The surface that the nanobody covered on its target, a bacterial lactoylglutathione lyase-like protein, was a patch of strands and adjoining loops in which aromatic and aliphatic side chains lay beside acidic and polar ones. All structures and binding effects described here came from prediction, and none was measured.

The target sequence was: MRLLTALLAAALIAGCASNERTAPMATVGLVKIPVTDLAKAAAFYRESLGLKEEFAVVEYGWAQYETGAVPLCLYVPGKGGGNGVPGHCDSVHLVVENAAAFHDEVAKRCKSPVGAVMKSDDGGVFFEIRDPDGNTIKVMQRGK

The starting binder was: EVQLVESGGGLVQAGGSLRLSCVASGISIGDALMAWYRQPPGNERDWVATIIEEYAPYADSVKGRFTVSRDNAKNTLYLQMNSLEPEDTATYYCWDPDRVIWGQGTLVTVSS

In silico complex, binder last:
Amino acid sequence: MRLLTALLAAALIAGCASNERTAPMATVGLVKIPVTDLAKAAAFYRESLGLKEEFAVVEYGWAQYETGAVPLCLYVPGKGGGNGVPGHCDSVHLVVENAAAFHDEVAKRCKSPVGAVMKSDDGGVFFEIRDPDGNTIKVMQRGK
Amino acid sequence: EVQLVESGGGLVQAGGSLRLSCVASGISIGDALMAWYRQPPGNERDWVATIIEEYAPYADSVKGRFTVSRDNAKNTLYLQMNSLEPEDTATYYCWDPDRVIWGQGTLVTVSS
Repeated sequence: MRLLTALLAAALIAGCASNERTAPMATVGLVKIPVTDLAKAAAFYRESLGLKEEFAVVEYGWAQYETGAVPLCLYVPGKGGGNGVPGHCDSVHLVVENAAAFHDEVAKRCKSPVGAVMKSDDGGVFFEIRDPDGNTIKVMQRGK
Repeated sequence: EVQLVESGGGLVQAGGSLRLSCVASGISIGDALMAWYRQPPGNERDWVATIIEEYAPYADSVKGRFTVSRDNAKNTLYLQMNSLEPEDTATYYCWDPDRVIWGQGTLVTVSS
């Protein structure tokens, strides 16, 4: 799965090859977040963030969400997927079309504090939220 | 090189059965998470079933009709599809953490 190769047909346009579908040597297959209580964490991602849950297997300690090209996943360390420290993951960014609107919807659903909508120096709009273990999710507005 | 190759699709009447296979090479599937997805013509890819150790969750639309399994000696993931309906028509893909679409997958067409 690594090494692929999709070195082919993705050329929609007769433009320069450098700005189109050159297949990478590797792609990200999934991202995963360490959690302590899978059922509680899964409820946050499904209900507070509103992500589409594909499945959650509490007994195994794994849950999976439809998030575009790669799934966002949850795992319980020492069970189904790794040795991360719950609460210490801050590496996941979600991209949405309208961050302020998404923030308002999340704030209606979430029982814990949701970070304020911020604007970066380059005009980016974002906010942060913490899951039940304290892992940080940054929600960013799609650029342009 | 790691490859997953799906097979076993075809044309089947509603109510019929098919068994899909996904043969892995270059990796051992072991007890690793493996999944089946499907893409109906003109639509987005949908999750169908997962196998992870002894657990096998299914999408609501296929529960009771589909069974996922694996044979580690043959390094093969299976999807047994029973009581097929026209809505099951799709190209079926197997998946692991590295997510690879092998060729065009295997097409299942369920006719009325």

Residues were numbered sequentially along each chain, without an antibody numbering scheme. At the outset, the binder's CDR2 lay across target Phe55 and Val57, on a strand, and Glu59 and Tyr60, in a loop. Binder Leu33 in CDR1 met target Phe55 and Trp62, and binder Trp95 in CDR3 met target Gln64 and Pro71. From the binder's framework, Tyr37 hydrogen-bonded to target Glu54 and Gln64, while Trp47 rested on target Glu54 and Phe55. Each mutant was made from, and compared with, the parent sequence, meaning the best design up to that point.

When L33R and Y55N were applied to the binder, predicted binding fell sharply. Binder Leu33 had lain against target Phe55 and Trp62, and binder Tyr55, in CDR2, against target Val57, Glu59 and Tyr60. The mutant could not be placed reliably on the target. A charge in a nonpolar contact and the loss of a broad aromatic ring were both plausible causes.

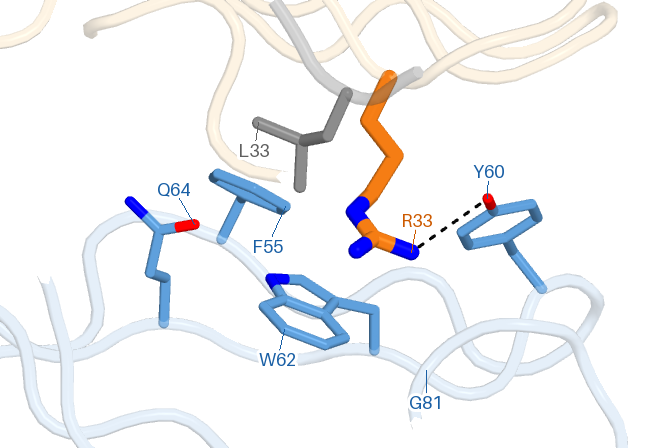
The L33R swap near target Phe55, Tyr60 and Trp62, with the old side chain in gray, the new one in orange and target residues in blue. Here and below, any dashes link polar atoms that lie close in one sampled model; the text goes by what most predictions agree on, which may be fewer bonds.

Y55F with P57D left the modelled hold on the target far looser than that of the parent sequence. Binder Pro57, also in CDR2, had covered target Phe55 and Val57, a greasy site that would offer aspartate little compensation for shedding water. Phenylalanine removed only the hydroxyl of binder Tyr55 and seemed the milder swap, but no dependable complex emerged, and the two effects could not be separated.

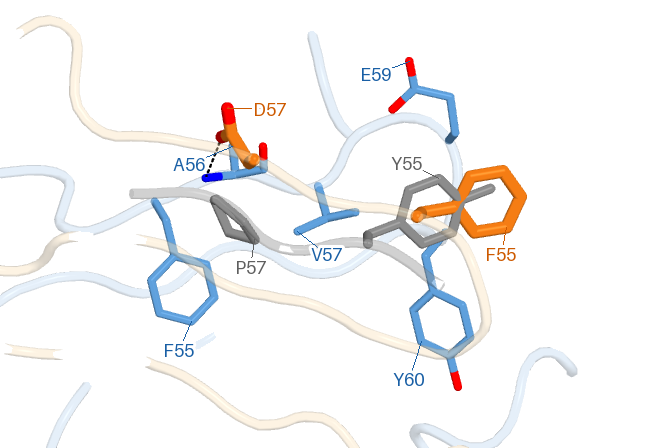
The Y55F and P57D swaps beside target Phe55, Val57, Glu59 and Tyr60.

Predicted affinity after T50R and V100G was greatly reduced. Binder Thr50 in CDR2 had touched target Phe55, whereas binder Val100 in CDR3 had no lasting contact. The mutant's binding mode was uncertain. A long, charged arginine may not have fitted the space of a threonine, and glycine may have made CDR3 more flexible.

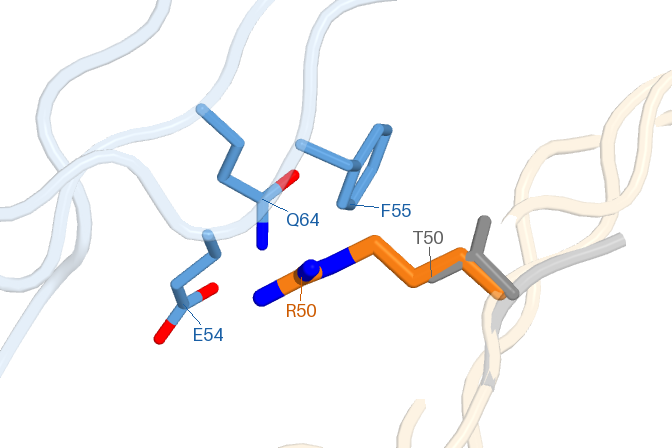
The T50R swap near target Glu54, Phe55 and Gln64, with the mutant laid onto the pose of the parent sequence.

With P57I and W95L in place, computed binding went down. The binder shifted, and its Ile57 kept the contacts that proline had made with target Phe55 and Val57. Binder Leu95, however, no longer engaged the target, where tryptophan had reached Gln64 and Pro71. Loss of the large indole ring was therefore the likelier cause, although neither swap was tested alone.

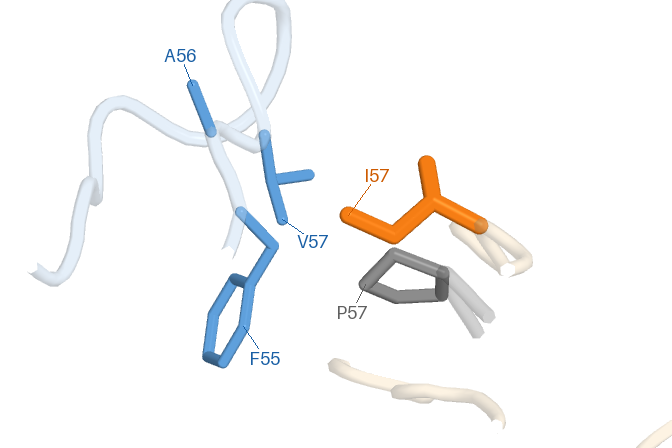
The P57I swap beside target Phe55, Ala56 and Val57.

V100Y alone loosened the binder's predicted hold. Unlike valine, binder Tyr100 reached target Gly29 in a loop, but the binder moved and its Leu33 lost contact with target Trp62. The larger side chain appeared to have gained a peripheral contact at the expense of more valuable hydrophobic packing.

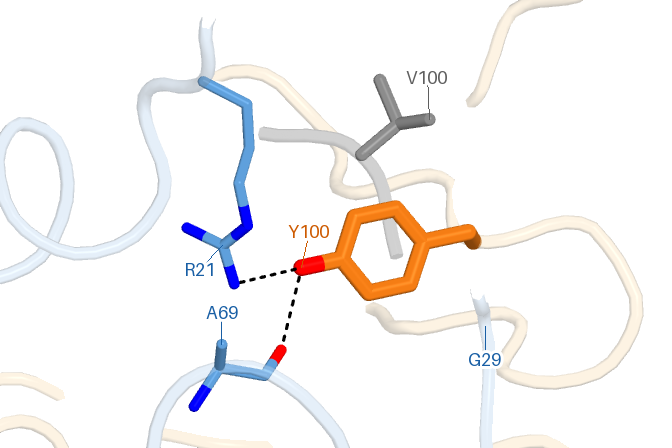
The V100Y swap near target Arg21, Gly29 and Ala69, with the old binder laid onto the new pose.

Expected affinity after E53L and P97N was much lower. Binder Glu53 in CDR2 had leaned on target Tyr60, and binder Pro97 in CDR3 had only grazed target Leu30. These modest contacts did not readily explain so large a loss, and the mutant gave no trustworthy pose. Because proline restrains the backbone, a change in loop shape was possible, as was a poor match between asparagine and nonpolar surroundings.

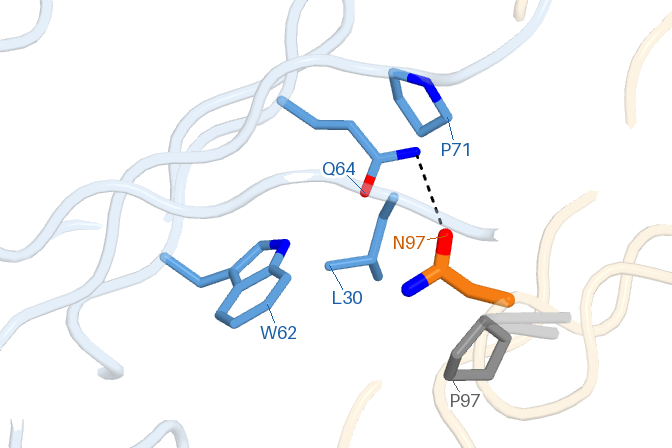
The P97N swap among target Leu30, Trp62, Gln64 and Pro71.

When Y55V and D96R were introduced, modelled binding dropped steeply. A short, branched valine was unlikely to span target Val57, Glu59 and Tyr60 as binder Tyr55 had. Binder Asp96 had made no stable contact, but reversing its charge could have disturbed CDR3. Both readings remained tentative, since the mutant's position on the target was unresolved.

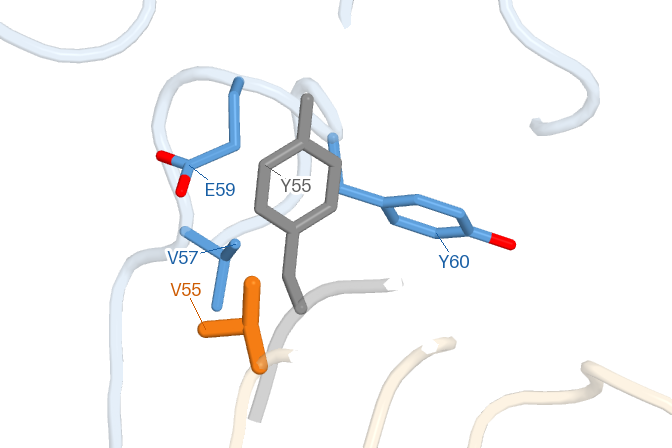
The Y55V swap beside target Val57, Glu59 and Tyr60.

I52F together with Y55W left the computed hold far looser. Binder Ile52 and Tyr55 had both pressed against target Val57 and Tyr60, so the swaps enlarged two side chains sharing one small surface. No convincing complex was obtained. As both positions kept their hydrophobic character, crowding was a reasonable explanation.

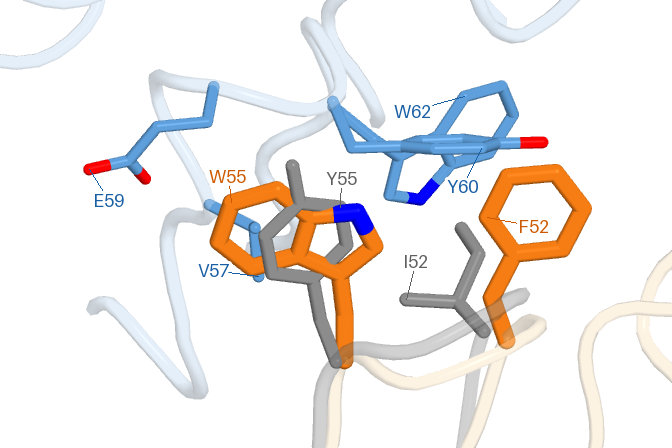
The I52F and Y55W swaps near target Val57, Glu59, Tyr60 and Trp62, with the mutant laid onto the pose of the parent sequence.

Affinity after T50Y and I52V was predicted to be severely reduced. Tyrosine introduced a bulky ring where binder Thr50 had met target Phe55, while valine trimmed one carbon from binder Ile52, next to target Val57 and Tyr60. The larger change in volume made T50Y the more suspect swap, though there was no reliable structure in which to check this.

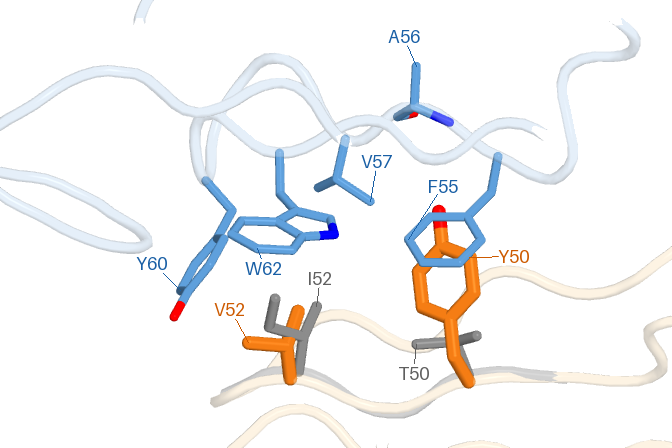
The T50Y and I52V swaps near target Phe55, Val57 and Tyr60, with the mutant superposed on the pose of the parent sequence.

When I52V was applied by itself, predicted binding stayed about level. The pose shifted, but binder Val52 still met target Val57 and Tyr60, suggesting that either branched side chain could serve. This also pointed to T50Y as the main liability in the preceding mutant. The starting design remained the parent sequence.

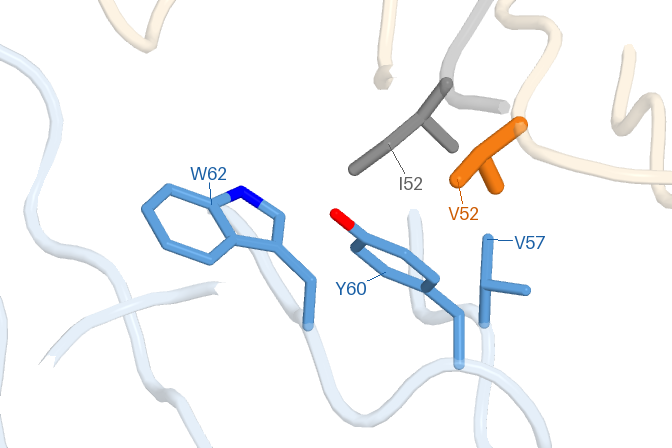
The I52V swap beside target Val57, Tyr60 and Trp62.

P57V with P97I made the modelled hold tighter, and both swaps were carried forward. In an altered pose, the valine at binder position 57 preserved the contacts with target Phe55 and Val57. Binder Ile97 settled against target Leu30 and Trp62, where proline had merely brushed Leu30. The added nonpolar packing offered a plausible explanation, although the gain could be assigned only to the pair.

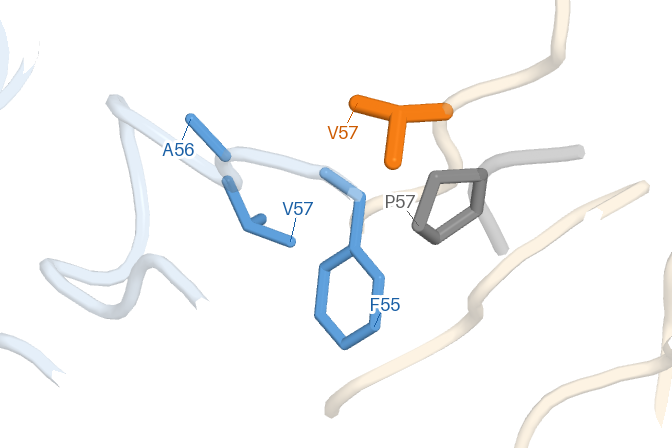
The binder's P57V swap beside target Phe55, Ala56 and Val57.

Computed affinity after G30E and I52V was improved, and this mutant became the parent sequence. Binder position 30, in CDR1, made no persistent contact as either glycine or glutamate, and binder Val52 kept the same partners, target Val57 and Tyr60. The swapped residues' own contacts thus did not explain the gain. The binder did reposition, bringing its Ile97 onto target Phe55 and its Val100 onto target Gly29, so the benefit may have been indirect.

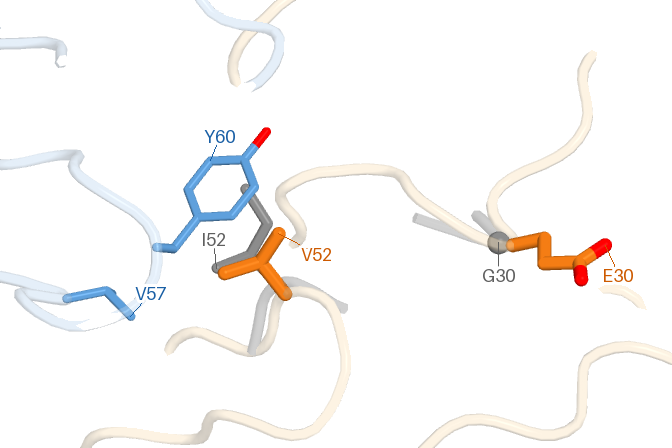
The I52V and G30E swaps, shown with target Val57 and Tyr60.

Once L33A and D98S were applied, expected binding went down markedly. In the parent sequence, binder Leu33 had rested on target Trp62, and binder Asp98 in CDR3 had formed a salt bridge with target Lys32. The pose changed, and neither alanine nor serine maintained contact with the target. The mutant had thus given up both hydrophobic packing and a charge pair, either of which could have mattered.

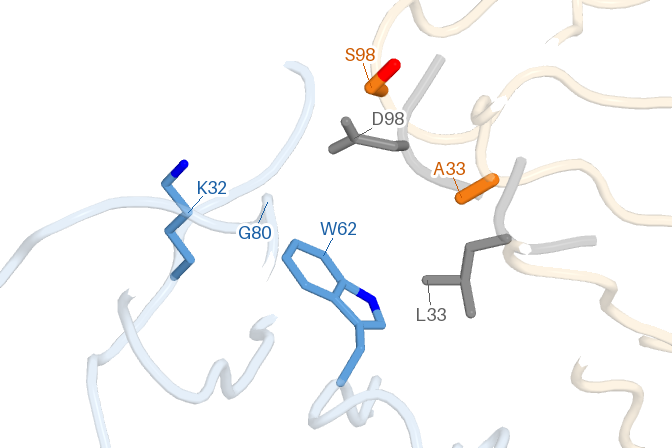
The D98S and L33A swaps near target Lys32, Trp62 and Gly80.

V52I and Y55R left the predicted hold much looser than that of the parent sequence. The restored binder Ile52 still touched target Val57 and Tyr60, whereas binder Arg55 exchanged the packing of tyrosine for a salt bridge with target Glu59. As the binder moved, its Leu33 gained contact with target Tyr60, but its Glu53 left that ring, and its Val57 came away from target Phe55 and Val57. Binder Asp46 also approached the like charge of target Glu66. The new salt bridge apparently could not repay the disruption along CDR2.

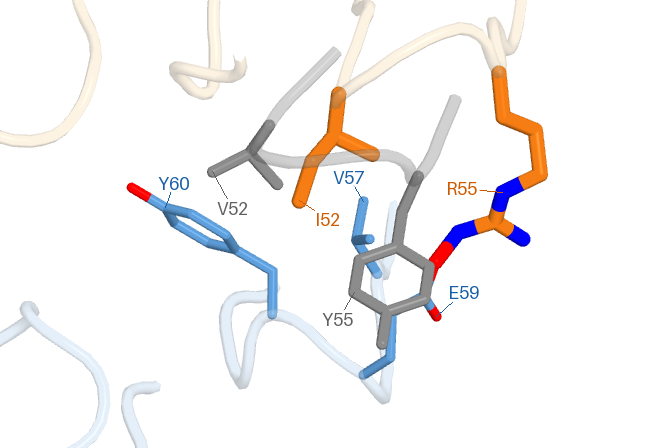
The V52I and Y55R swaps beside target Val57, Glu59 and Tyr60.

Modelled affinity after D98L was improved, and the swap was kept. Binder position 98 lost its salt bridge with target Lys32, and the leucine instead lay against target Trp62. Surface salt bridges often contribute little because water competes for both charges, so covering the indole was probably worth more. Since the bridge was dispensable here, the earlier loss with L33A and D98S may have reflected the shortening of binder Leu33, the lack of replacement packing from serine, or both.

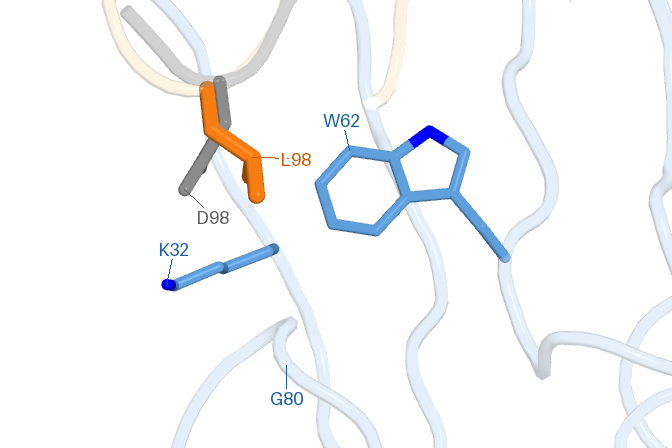
The D98L swap near target Lys32, Trp62 and Gly80.

When L33R and V57Y were applied, computed binding fell far below that of the parent sequence. Binder Leu33 had contacted target Trp62, and binder Val57 had fitted against target Phe55 and Val57. No credible pose was found for the mutant. Arginine again brought a charge to a hydrophobic contact, and tyrosine may have been too large for a site that had accommodated proline and valine.

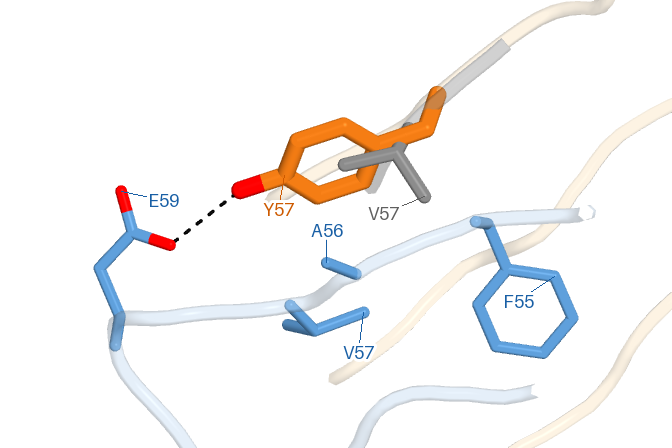
The binder's V57Y swap beside target Phe55, Ala56, Val57 and Glu59.

The best design overall carried G30E, I52V, P57V, P97I and D98L. It was predicted to bind far better than the starting design, and its interface was modelled with confidence.

Its sequence was: EVQLVESGGGLVQAGGSLRLSCVASGISIEDALMAWYRQPPGNERDWVATIVEEYAVYADSVKGRFTVSRDNAKNTLYLQMNSLEPEDTATYYCWDILRVIWGQGTLVTVSS

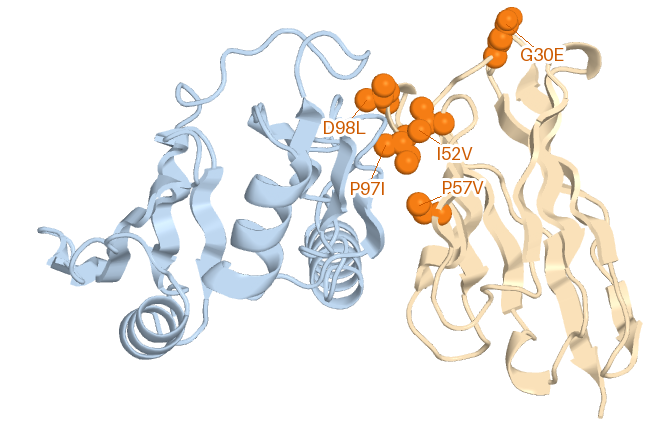
The whole final complex, with the target in pale blue, the binder in pale orange and the side chains that differ from the start as orange spheres.

Taken together, the predictions favored a binder that covered target Phe55, Val57, Tyr60 and Trp62 with closely fitting, largely nonpolar side chains. Around target Trp62, they favored aliphatic residues, namely binder Leu33, Ile97 and Leu98. Along the target's Phe55 to Tyr60 stretch, they favored compact residues on the binder: threonine at 50, valine or isoleucine at 52 and valine at 57, accompanied by Glu53 and the ring of Tyr55. Binder Trp95 on target Pro71 and binder Val100 on target Gly29 and Leu30 extended the interface. The binder's framework Tyr37 and Trp47 kept their respective hydrogen bonds and packing, although neither was varied.

The predictions disfavored mutants that put a charge at binder positions 33, 50, 55 or 57, enlarged the CDR2 side chains to bulkier rings, or shortened binder Leu33, Tyr55 or Trp95, with the caution that these swaps were all made in pairs. A new contact was not sufficient in itself, since mutants bearing binder Tyr100 or Arg55 gained one and still lost predicted affinity. The favored designs added hydrophobic packing while keeping the central aromatic patch of the target covered.